The target was UPF0235 protein EYC69_13265 from Bacteroidota, or possibly one domain of it. The site under study combined a strand and its flanking loops near the start of the chain with helical surface, mostly near the far end. The binder was an antibody Fv with a heavy chain (HC) and a light chain (LC). All structures and binding outcomes described here came from computation, not measurement.

Target sequence: MTLFVRIKPNQRLDLIERVNNEWQIRLKAPAVDGKANDHLLTFLSQVLNLPKAAILIKRGHSSRMKYLEINATTDYVLGKLEALVNE

Starting binder: VH: QVQLQESGPGLVKPSETLSLTCTVSGGSLSNYLWSWIRQPPGKGLEWIGYILEDVSANYNPSLKSRVTISVDTAKNQFSLNLNSVTAADTAVYYCARGSPPTPGVAGGGRRLAVWGQGTPVTVSS VL: DIVMTQSPLSLPVTPGEPASMSCRSSQSLLLTSGKNPLDWYLQKPGQSPQLLIYLASNRFSGVSDRFSGSGSGTNFTLKISRVEAEDVGVYYCMQRLNSPPTFGPGTKVDIK

Folding the sequences together gives this model.
């Protein structure tokens, strides 16, 4: 499935929210040379209970808006994220 | 058991900064989202924002440019600053505690289970 | 922002009788799990709001079983099976699907 996330690096903790039907993720990683991207993959691997290899940044390597390809169903991925945010 | 109490000046002049404090008793600030909500006279409720610990705040876009929420862990308090107030900022201001996030991962969108009693603020010359 | 509406805005009631009120959202609140992040609050006269119902249908701890919530998607209902004098106040629905969470305008429940 394809997941669109907006990231904010240089945060003091990781936080996920839903804003205008978009997923926004604050990351406690610096906005330098792939550190935020690697932290994003680690964060999503943990919250989705998927191996990091199942999560690929397709577009936006240098952008706040990331387009991810995730080797799992839409219902599985959205169900996990919704359980963190809206329950 | 947990109790929240708002405090601060009830009258603020236009263009000045509104400053309120919420004192938390019977519980720790850790692992909860701490929110400010306001209610203009005879009107409904408006969410202002929350803070998680002393490090991560999120604000209503309608107020984002004027609002700051902060924490004083030593006093077990969190605070609201709203800059450049006008008569439109006249309201009763509430603090509230959101339900806790999942351990190890913080997430927004919390129900507001515990509220302070509210403090009225009038913006007038 | 998700716009919440409520009807009626004023609901005169007689003690001992049932009461019902509606809440609507400008978009579906339905999650993949089948849950709806829609909460109901009661603000009694001169008091702060108190949580009654969360996720559309779950009664919060200590809330009377006279209160029940139902609905899904864009339409939600709060029912009081037998109104008591202490139920007077303004009932607000709130969505928490998207930030910012937003409240409806309220339904004011008063004794006739």
């Amino acid at each position: 499935m394809t997941l669109f996330v907006r990231i904010k690096p240089n945060q003091r903790l990781d936080l996920i929210e839903r804003v205008n039907n978009e997923w926004q993720i604050r990351l406690k990683a610096p906005a330098v040379d792939g550190k935020a991207n690697d932290h994003l993959l680690t964060f999503l691997s943990q919250v989705l209970n998927l191996p990091k290899a199942a999560i690929l940044i397709k577009r936006g390597h240098s952008s706040r808006m990331k387009y991810l390809e995730i080797n799992a169903t839409t219902d599985y991925v959205l169900g996990k994220l919704e359980a963190l945010v809206n329950e | 058991q947990v109790q929240l109490q708002e405090s601060g000046p009830g009258l603020v002049k236009p263009s000045e900064t509104l400053s309120l404090t919420c004192t938390v008793s019977g519980g720790s600030l850790s692992n909860y989202l701490w929110s400010w909500i306001r209610q203009p006279p005879g009107k409904g409720l408006e969410w202002i924002g929350y803070i998680l610990e002393d490090v991560s705040a999120n604000y209503n876009p309608s107020l984002k440019s004027r609002v700051t929420i902060s924490v004083d862990t030593a006093k077990n308090q969190f605070s609201l600053n709203l800059n450049s107030v006008t008569a439109a900022d006249t309201a009763v201001y509430y603090c509230a505690r959101g339900s806790p996030p999942t351990p190890g991962v913080a997430g927004g969108g919390r129900r507001l289970a515990v509220w302070g009693q509210g403090t009225p603020v009038t913006v007038s010359s | 922002d998700i716009v919440m509406t409520q009807s009626p805005l004023s609901l005169p009631v007689t003690p001992g009788e049932p009461a019902s009120m509606s809440c609507r959202s400008s978009q579906s609140l339905l999650l993949t799990s089948g849950k709806n992040p829609l909460d109901w609050y009661l603000q009694k006269p001169g008091q702060s709001p108190q949580l009654l119902i969360y996720l559309a249908s779950n009664r919060f701890s200590g809330v009377s079983d006279r209160f029940s919530g139902s609905g899904s998607g864009t339409n939600f209902t709060l029912k009081i099976s037998r109104v008591e004098a202490e139920d007077v106040g303004v009932y607000y629905c709130m969505q928490r699907l998207n930030s910012p969470p937003t409240f409806g305008p309220g339904t004011k429940v008063d004794i006739k």

Numbering runs sequentially along each chain, not by an antibody scheme. Binder residues are marked HC or LC, and unmarked residues belong to the target. Each variant was compared with the parent sequence, meaning the best design up to that point.

## Variant 1: HC 55 and 101, LC 35

The swaps were V to I at HC position 55, P to S at HC position 101 and K to R at LC position 35. Together they greatly weakened predicted affinity.

In CDR-H2, HC I55 kept valine's contact with target R12 and added L13. HC position 101 made no lasting contact as either residue. In CDR-L1, LC K35 had formed a salt bridge with E87, whereas LC R35 rested against A83. Losing that bridge may have mattered, since keeping a charge does not guarantee keeping its geometry, but no swap was tested alone.

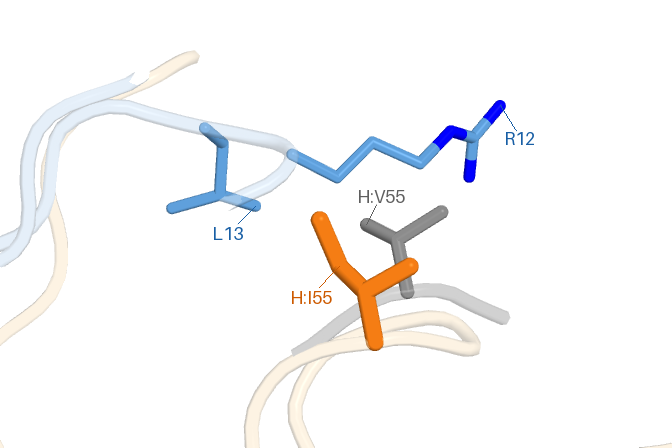
V to I at HC position 55 beside target R12 and L13, with the old side chain gray, the new one orange and target residues blue. Dashes in these pictures mark polar contacts in a single prediction; only those that persist from model to model count as bonds in the text.

## Variant 2: LC 31, 32 and 98

With L to H at LC position 31, T to K at LC position 32 and N to T at LC position 98, the binder was expected to grip far more loosely than the parent sequence.

In the parent, LC L31 lay against E82 and N86, LC T32 hydrogen-bonded to E82, and LC N98 in CDR-L3 hydrogen-bonded to N21. The variant could not be placed reliably on the target, so its contacts were unknown.

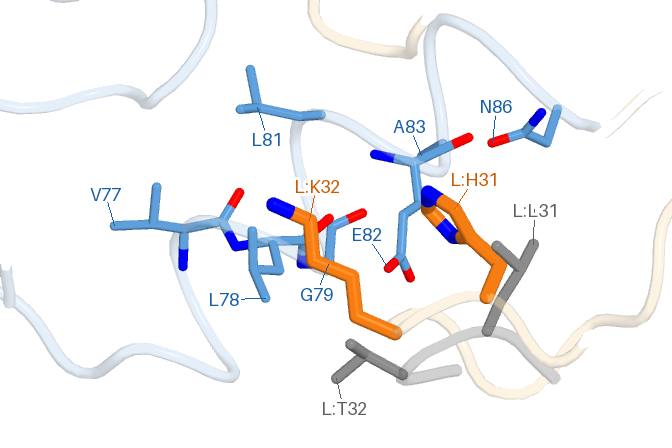
L to H at LC position 31 and T to K at LC position 32, laid onto the parent's pose near target L78, G79, E82 and N86.

## Variant 3: HC 52

Our calculations indicated that L to F at HC position 52 strongly disfavored complex formation.

HC L52 in CDR-H2 had touched L13. The ring reached both L13 and L15, while LC K35 lost its close packing with E87. Phenylalanine looked like a reasonable partner for two leucines, and these contacts did not explain so large a penalty.

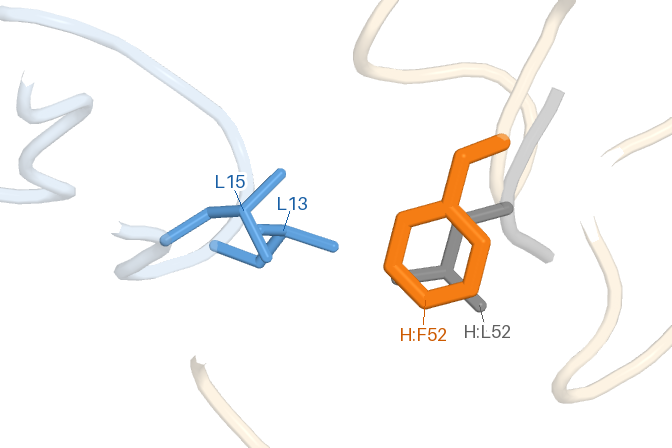
L to F at HC position 52, beside target L13 and L15.

## Variant 4: HC 56 and 106, LC 32

This variant combined S to F at HC position 56, A to S at HC position 106 and T to I at LC position 32. Predicted affinity improved, and it became the parent sequence.

HC S56 had touched only L13, but HC F56 covered L13, L15 and R26, a patch where a ring could meet both leucines and the long arginine side chain. In CDR-H3, HC A106 had contacted L15 and the I16 backbone. HC S106 instead lay against L84 and V85 and hydrogen-bonded to the L84 backbone, while HC V105 now bonded to I16.

LC I32 gave up threonine's side-chain hydrogen bond to E82, kept the backbone one and extended its helix contacts to G79. HC A57 and HC R110 each lost a hydrogen bond. Broader nonpolar contact plausibly outweighed these losses, though the credit belonged to the three swaps jointly.

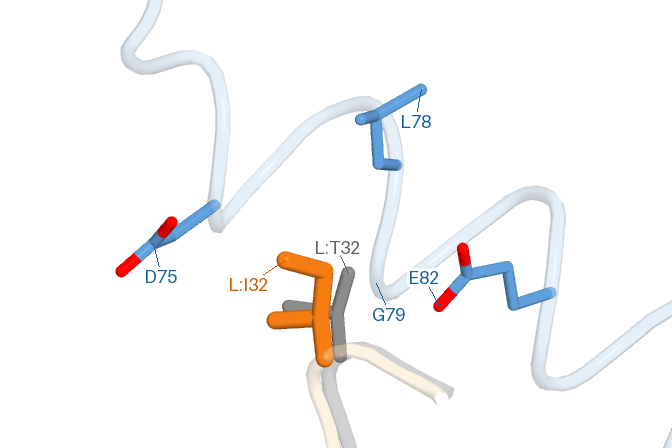
T to I at LC position 32, beside target D75, L78, G79 and E82.

## Variant 5: HC 50 and 108, LC 31

Once Y to N at HC position 50, G to L at HC position 108 and L to I at LC position 31 were made, the modelled grip was far looser.

In this parent, HC Y50 and HC G108 only grazed the strand around E17, whereas LC L31 nestled against E82, N86 and E87. No dependable pose emerged. Isoleucine branches closer to the backbone than leucine and may have fitted poorly, but either HC swap could also have been responsible.

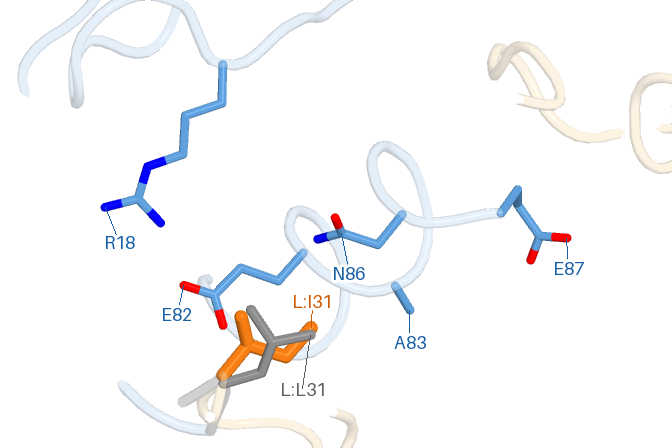
L to I at LC position 31, near target R18, E82, N86 and E87.

## Variant 6: HC 105, 108 and 110

Three CDR-H3 swaps, V to L at HC position 105, G to K at HC position 108 and R to W at HC position 110, were computed to strongly disfavor the complex.

The binder shifted on the target. HC L105 kept the backbone bond to I16 and added one to R18, but traded valine's L84 contact for L15. HC K108 reached V85, N86 and E87, far more than glycine had touched. HC R110 had skimmed V85, and HC W110 found no stable partner. Meanwhile, HC F56 left L13, and the hydrogen bonds from HC N58 to E17 and HC S106 to L84 disappeared. The new contacts apparently did not repay the disruption.

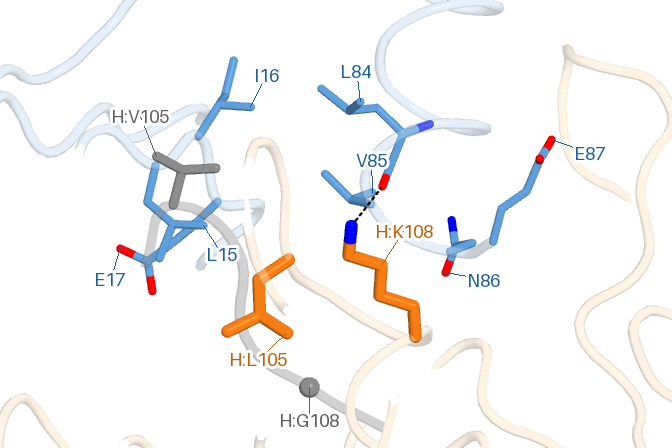
V to L at HC position 105 and G to K at HC position 108, with the old binder laid onto the new pose near target L15, I16, V85 and E87.

## Variant 7: LC 32, 55 and 97

The swaps I to T at LC position 32, L to R at LC position 55 and L to E at LC position 97 sharply lowered predicted affinity.

These positions had contacted the helix around G79, the terminal E87 and R18, respectively. The new charges might have paired with E87 and R18, but the model gave no trustworthy arrangement. Threonine had been compatible with the starting pose, so suspicion fell more on the charged swaps.

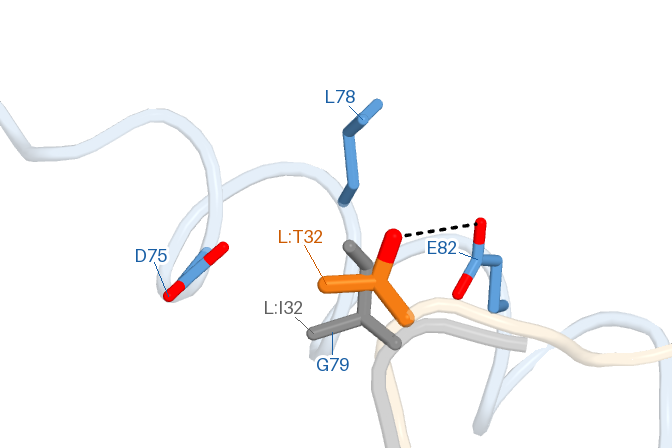
I to T at LC position 32, beside target D75, L78, G79 and E82.

## Variant 8: LC 31

With L to H at LC position 31 alone, the binder was predicted to hold the target far more loosely.

Leucine had lain against E82, N86 and E87, and with histidine the placement became uncertain. This swap could by itself have accounted for variant 2, although the parent differed. Polar target residues also offer carbon surface, which a flat, polar ring may have matched less well.

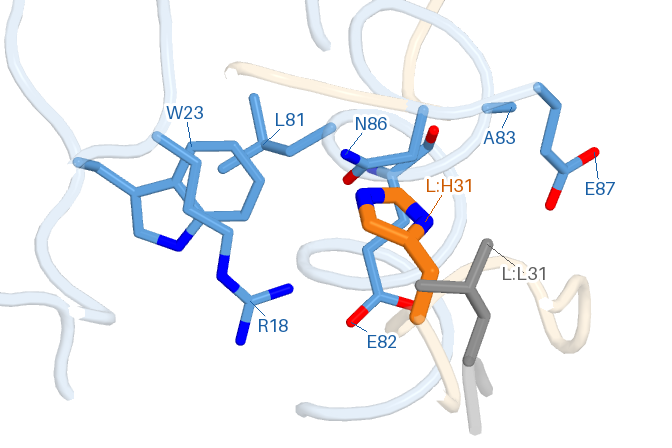
L to H at LC position 31, laid onto the parent's pose near target R18, E82, N86 and E87.

## Variant 9: LC 31

Our calculations indicated that L to M at LC position 31 heavily disfavored complex formation.

Again, no reliable pose showed what replaced leucine's contacts with E82, N86 and E87. Methionine is nonpolar and similar in size, but unbranched and more flexible. The inference was that this spot needed leucine's particular shape as well as its hydrophobicity.

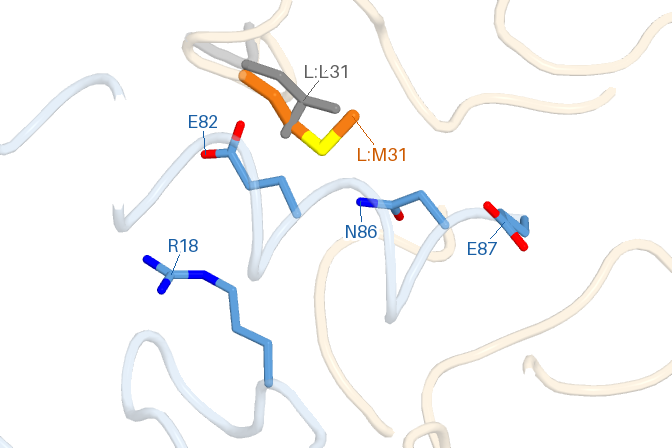
L to M at LC position 31, near target R18, E82, N86 and E87.

## Variant 10: LC 97

Swapping L to Y at LC position 97 improved predicted affinity, and the variant became the parent sequence.

Like leucine, LC Y97 in CDR-L3 lay against R18 and hydrogen-bonded through its backbone to N86. It added a backbone bond to R18, and neighboring LC N98 also gained a bond to R18, although LC I32 lost some contact with E82. Aromatic rings pair well with arginine, and tyrosine probably helped settle the loop around it.

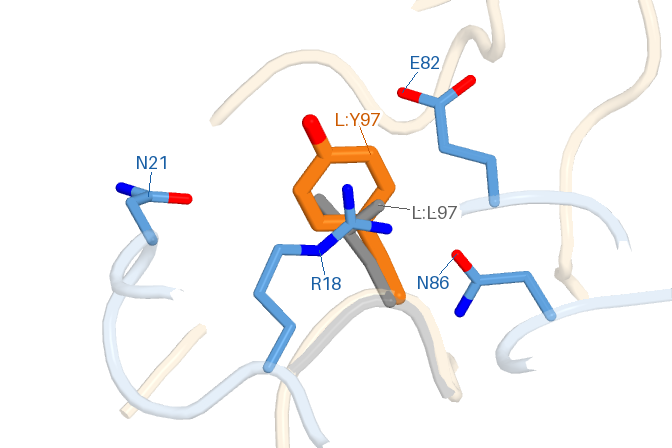
L to Y at LC position 97, near target R18, N21, E82 and N86.

## Variant 11: HC 104 and 110, LC 99

Once G to L at HC position 104, R to S at HC position 110 and S to N at LC position 99 were made, the expected grip loosened greatly.

HC G104 had only brushed D14, and HC R110 had brushed L84 and V85. LC S99 was more engaged, hydrogen-bonding to E17 and pairing backbones with R18. Disturbing that serine, or losing glycine's freedom in CDR-H3, could have been costly, but the variant's position was too uncertain to tell.

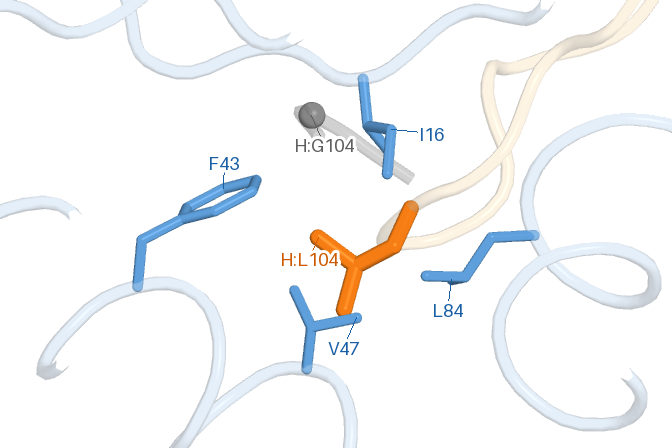
G to L at HC position 104, laid onto the parent's pose near target I16, F43, V47 and L84.

## Variant 12: LC 32

Our calculations indicated that I to V at LC position 32 was roughly neutral toward complex formation. The parent sequence was kept.

Isoleucine had touched D75, L78 and G79, while the shorter valine touched L78 and E82. Both made the backbone hydrogen bond to E82, suggesting that either branched nonpolar residue could serve on this helix.

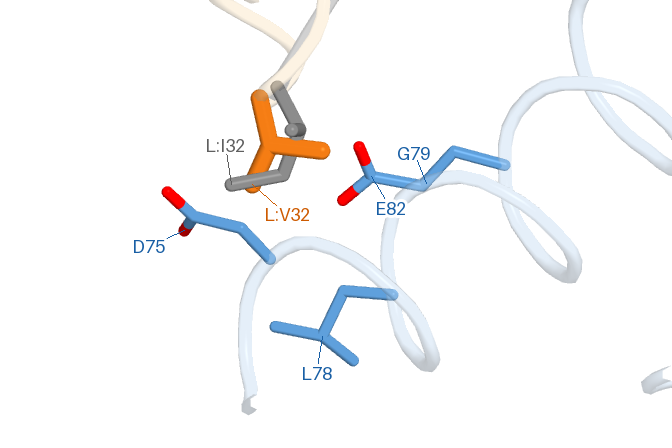
I to V at LC position 32, beside target D75, L78, G79 and E82.

## Variant 13: HC 55

The swap V to L at HC position 55 left predicted affinity about as it was, and was not carried forward.

Valine had contacted R12 and L13, and leucine retained only L13. The R12 contact therefore seemed dispensable, at least with a nonpolar side chain still against L13.

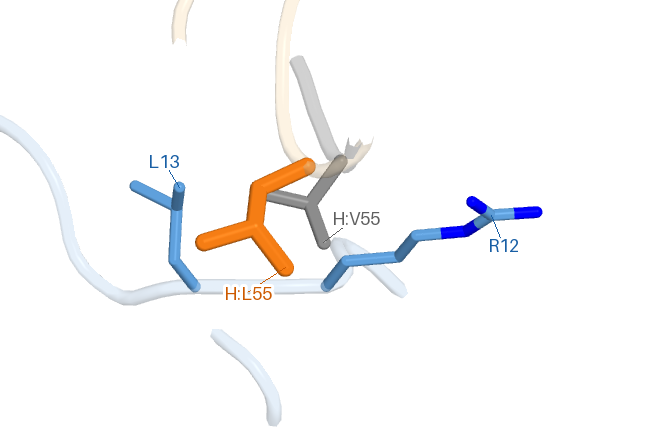
V to L at HC position 55, beside target R12 and L13.

## Variant 14: HC 107 and 109, LC 32

With G to S at HC position 107, G to A at HC position 109 and I to L at LC position 32, the modelled grip was looser than the parent's.

HC G107 had paired backbones with I16, but HC S107 lay against V85 instead. HC A109, like glycine, hardly reached V85. HC V105 also lost its bond to I16, and HC S106 its bond to L84. LC L32 traded G79 for E82 contact and kept its backbone bond. The losses clustered in CDR-H3, pointing to the glycine replacements without proving them responsible.

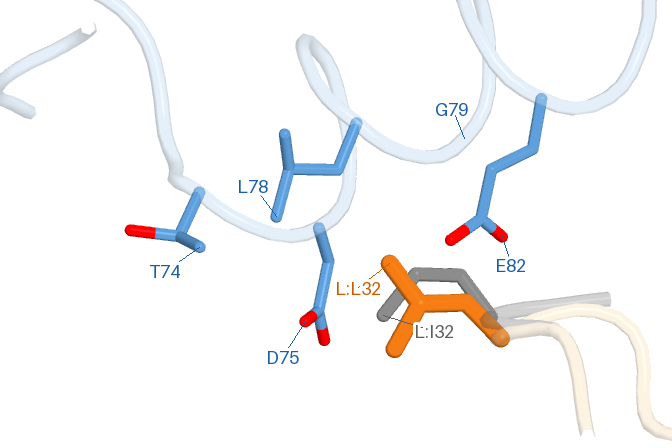
I to L at LC position 32, beside target D75, L78, G79 and E82.

## Variant 15: LC 99

S to P at LC position 99 was computed to strongly disfavor complex formation.

Serine had hydrogen-bonded to E17 and to the R18 backbone, whereas proline only grazed R18. Proline has neither a hydroxyl nor a backbone NH, which likely explained both losses. The HC also suffered, losing the bonds from HC N58 to E17 and HC S106 to L84, though HC R110 gained contact with E87.

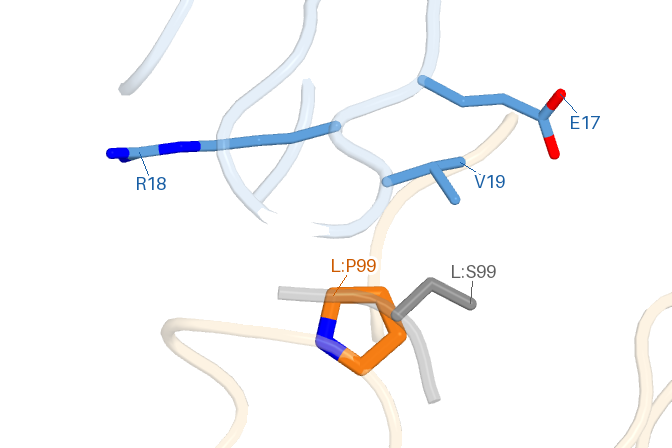
S to P at LC position 99, beside target E17, R18 and V19.

## Variant 16: HC 56, LC 31 and 97

The swaps F to T at HC position 56, L to G at LC position 31 and Y to L at LC position 97 greatly weakened predicted affinity.

HC T56 kept L15 and R26 but lost L13. LC G31 scarcely reached E82 and no longer touched N86 or E87, and nearby LC S33 lost its bond to E87. LC L97 still met R18, without tyrosine's backbone bonds to R18 and N86. Each swap removed contacts, so all may have contributed.

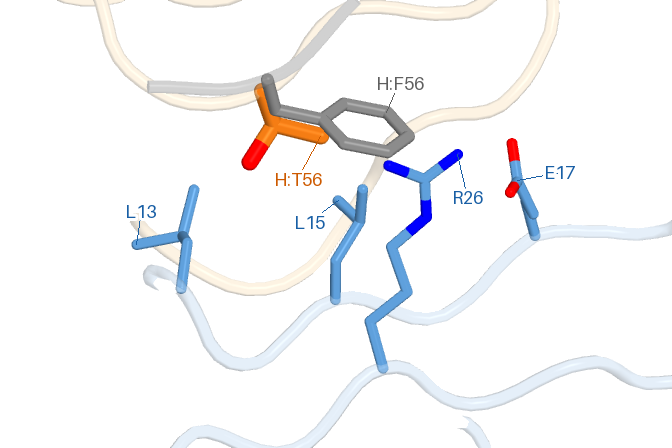
F to T at HC position 56, beside target L13, L15, E17 and R26.

## What the target wanted

The best design was variant 10, carrying S to F at HC position 56, A to S at HC position 106, T to I at LC position 32 and L to Y at LC position 97. Its interface was modelled with confidence, and it was predicted to bind far better than the starting design.

Final binder: VH: QVQLQESGPGLVKPSETLSLTCTVSGGSLSNYLWSWIRQPPGKGLEWIGYILEDVFANYNPSLKSRVTISVDTAKNQFSLNLNSVTAADTAVYYCARGSPPTPGVSGGGRRLAVWGQGTPVTVSS VL: DIVMTQSPLSLPVTPGEPASMSCRSSQSLLLISGKNPLDWYLQKPGQSPQLLIYLASNRFSGVSDRFSGSGSGTNFTLKISRVEAEDVGVYYCMQRYNSPPTFGPGTKVDIK

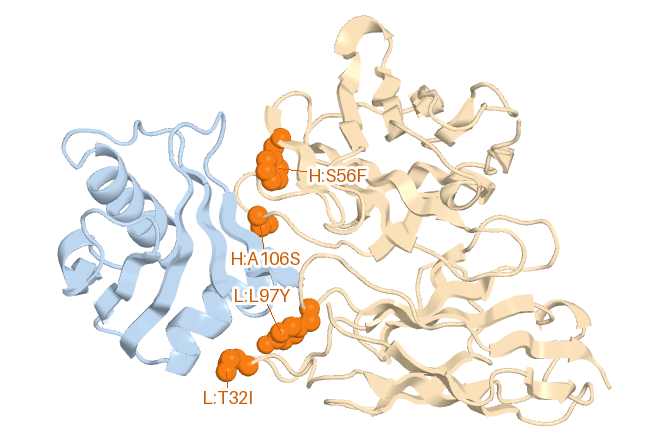
The whole final complex, with the target pale blue, the binder pale orange and side chains that differ from the start as orange spheres.

The predictions favored nonpolar cover for the L13 and L15 patch: leucine at HC 52, valine or leucine at HC 55, and phenylalanine at HC 56, the last supported only in combination. Along the strand from I16 to R18, they favored backbone hydrogen bonds from a glycine-rich CDR-H3, serine at LC 99 and tyrosine at LC 97 against R18.

At the target's far end, they favored leucine specifically at LC 31 and isoleucine or valine at LC 32. The best design also used serine at HC 106 to reach the L84 backbone and lysine at LC 35 to pair with E87, though neither was tested alone.

The clearest things to avoid were replacing LC L31, placing phenylalanine at HC 52 and placing proline at LC 99. Variants that gave side chains to the CDR-H3 glycines also fared poorly, always alongside other swaps. Overall, the predictions favored added contact that left the existing pose and its strand hydrogen bonds in place.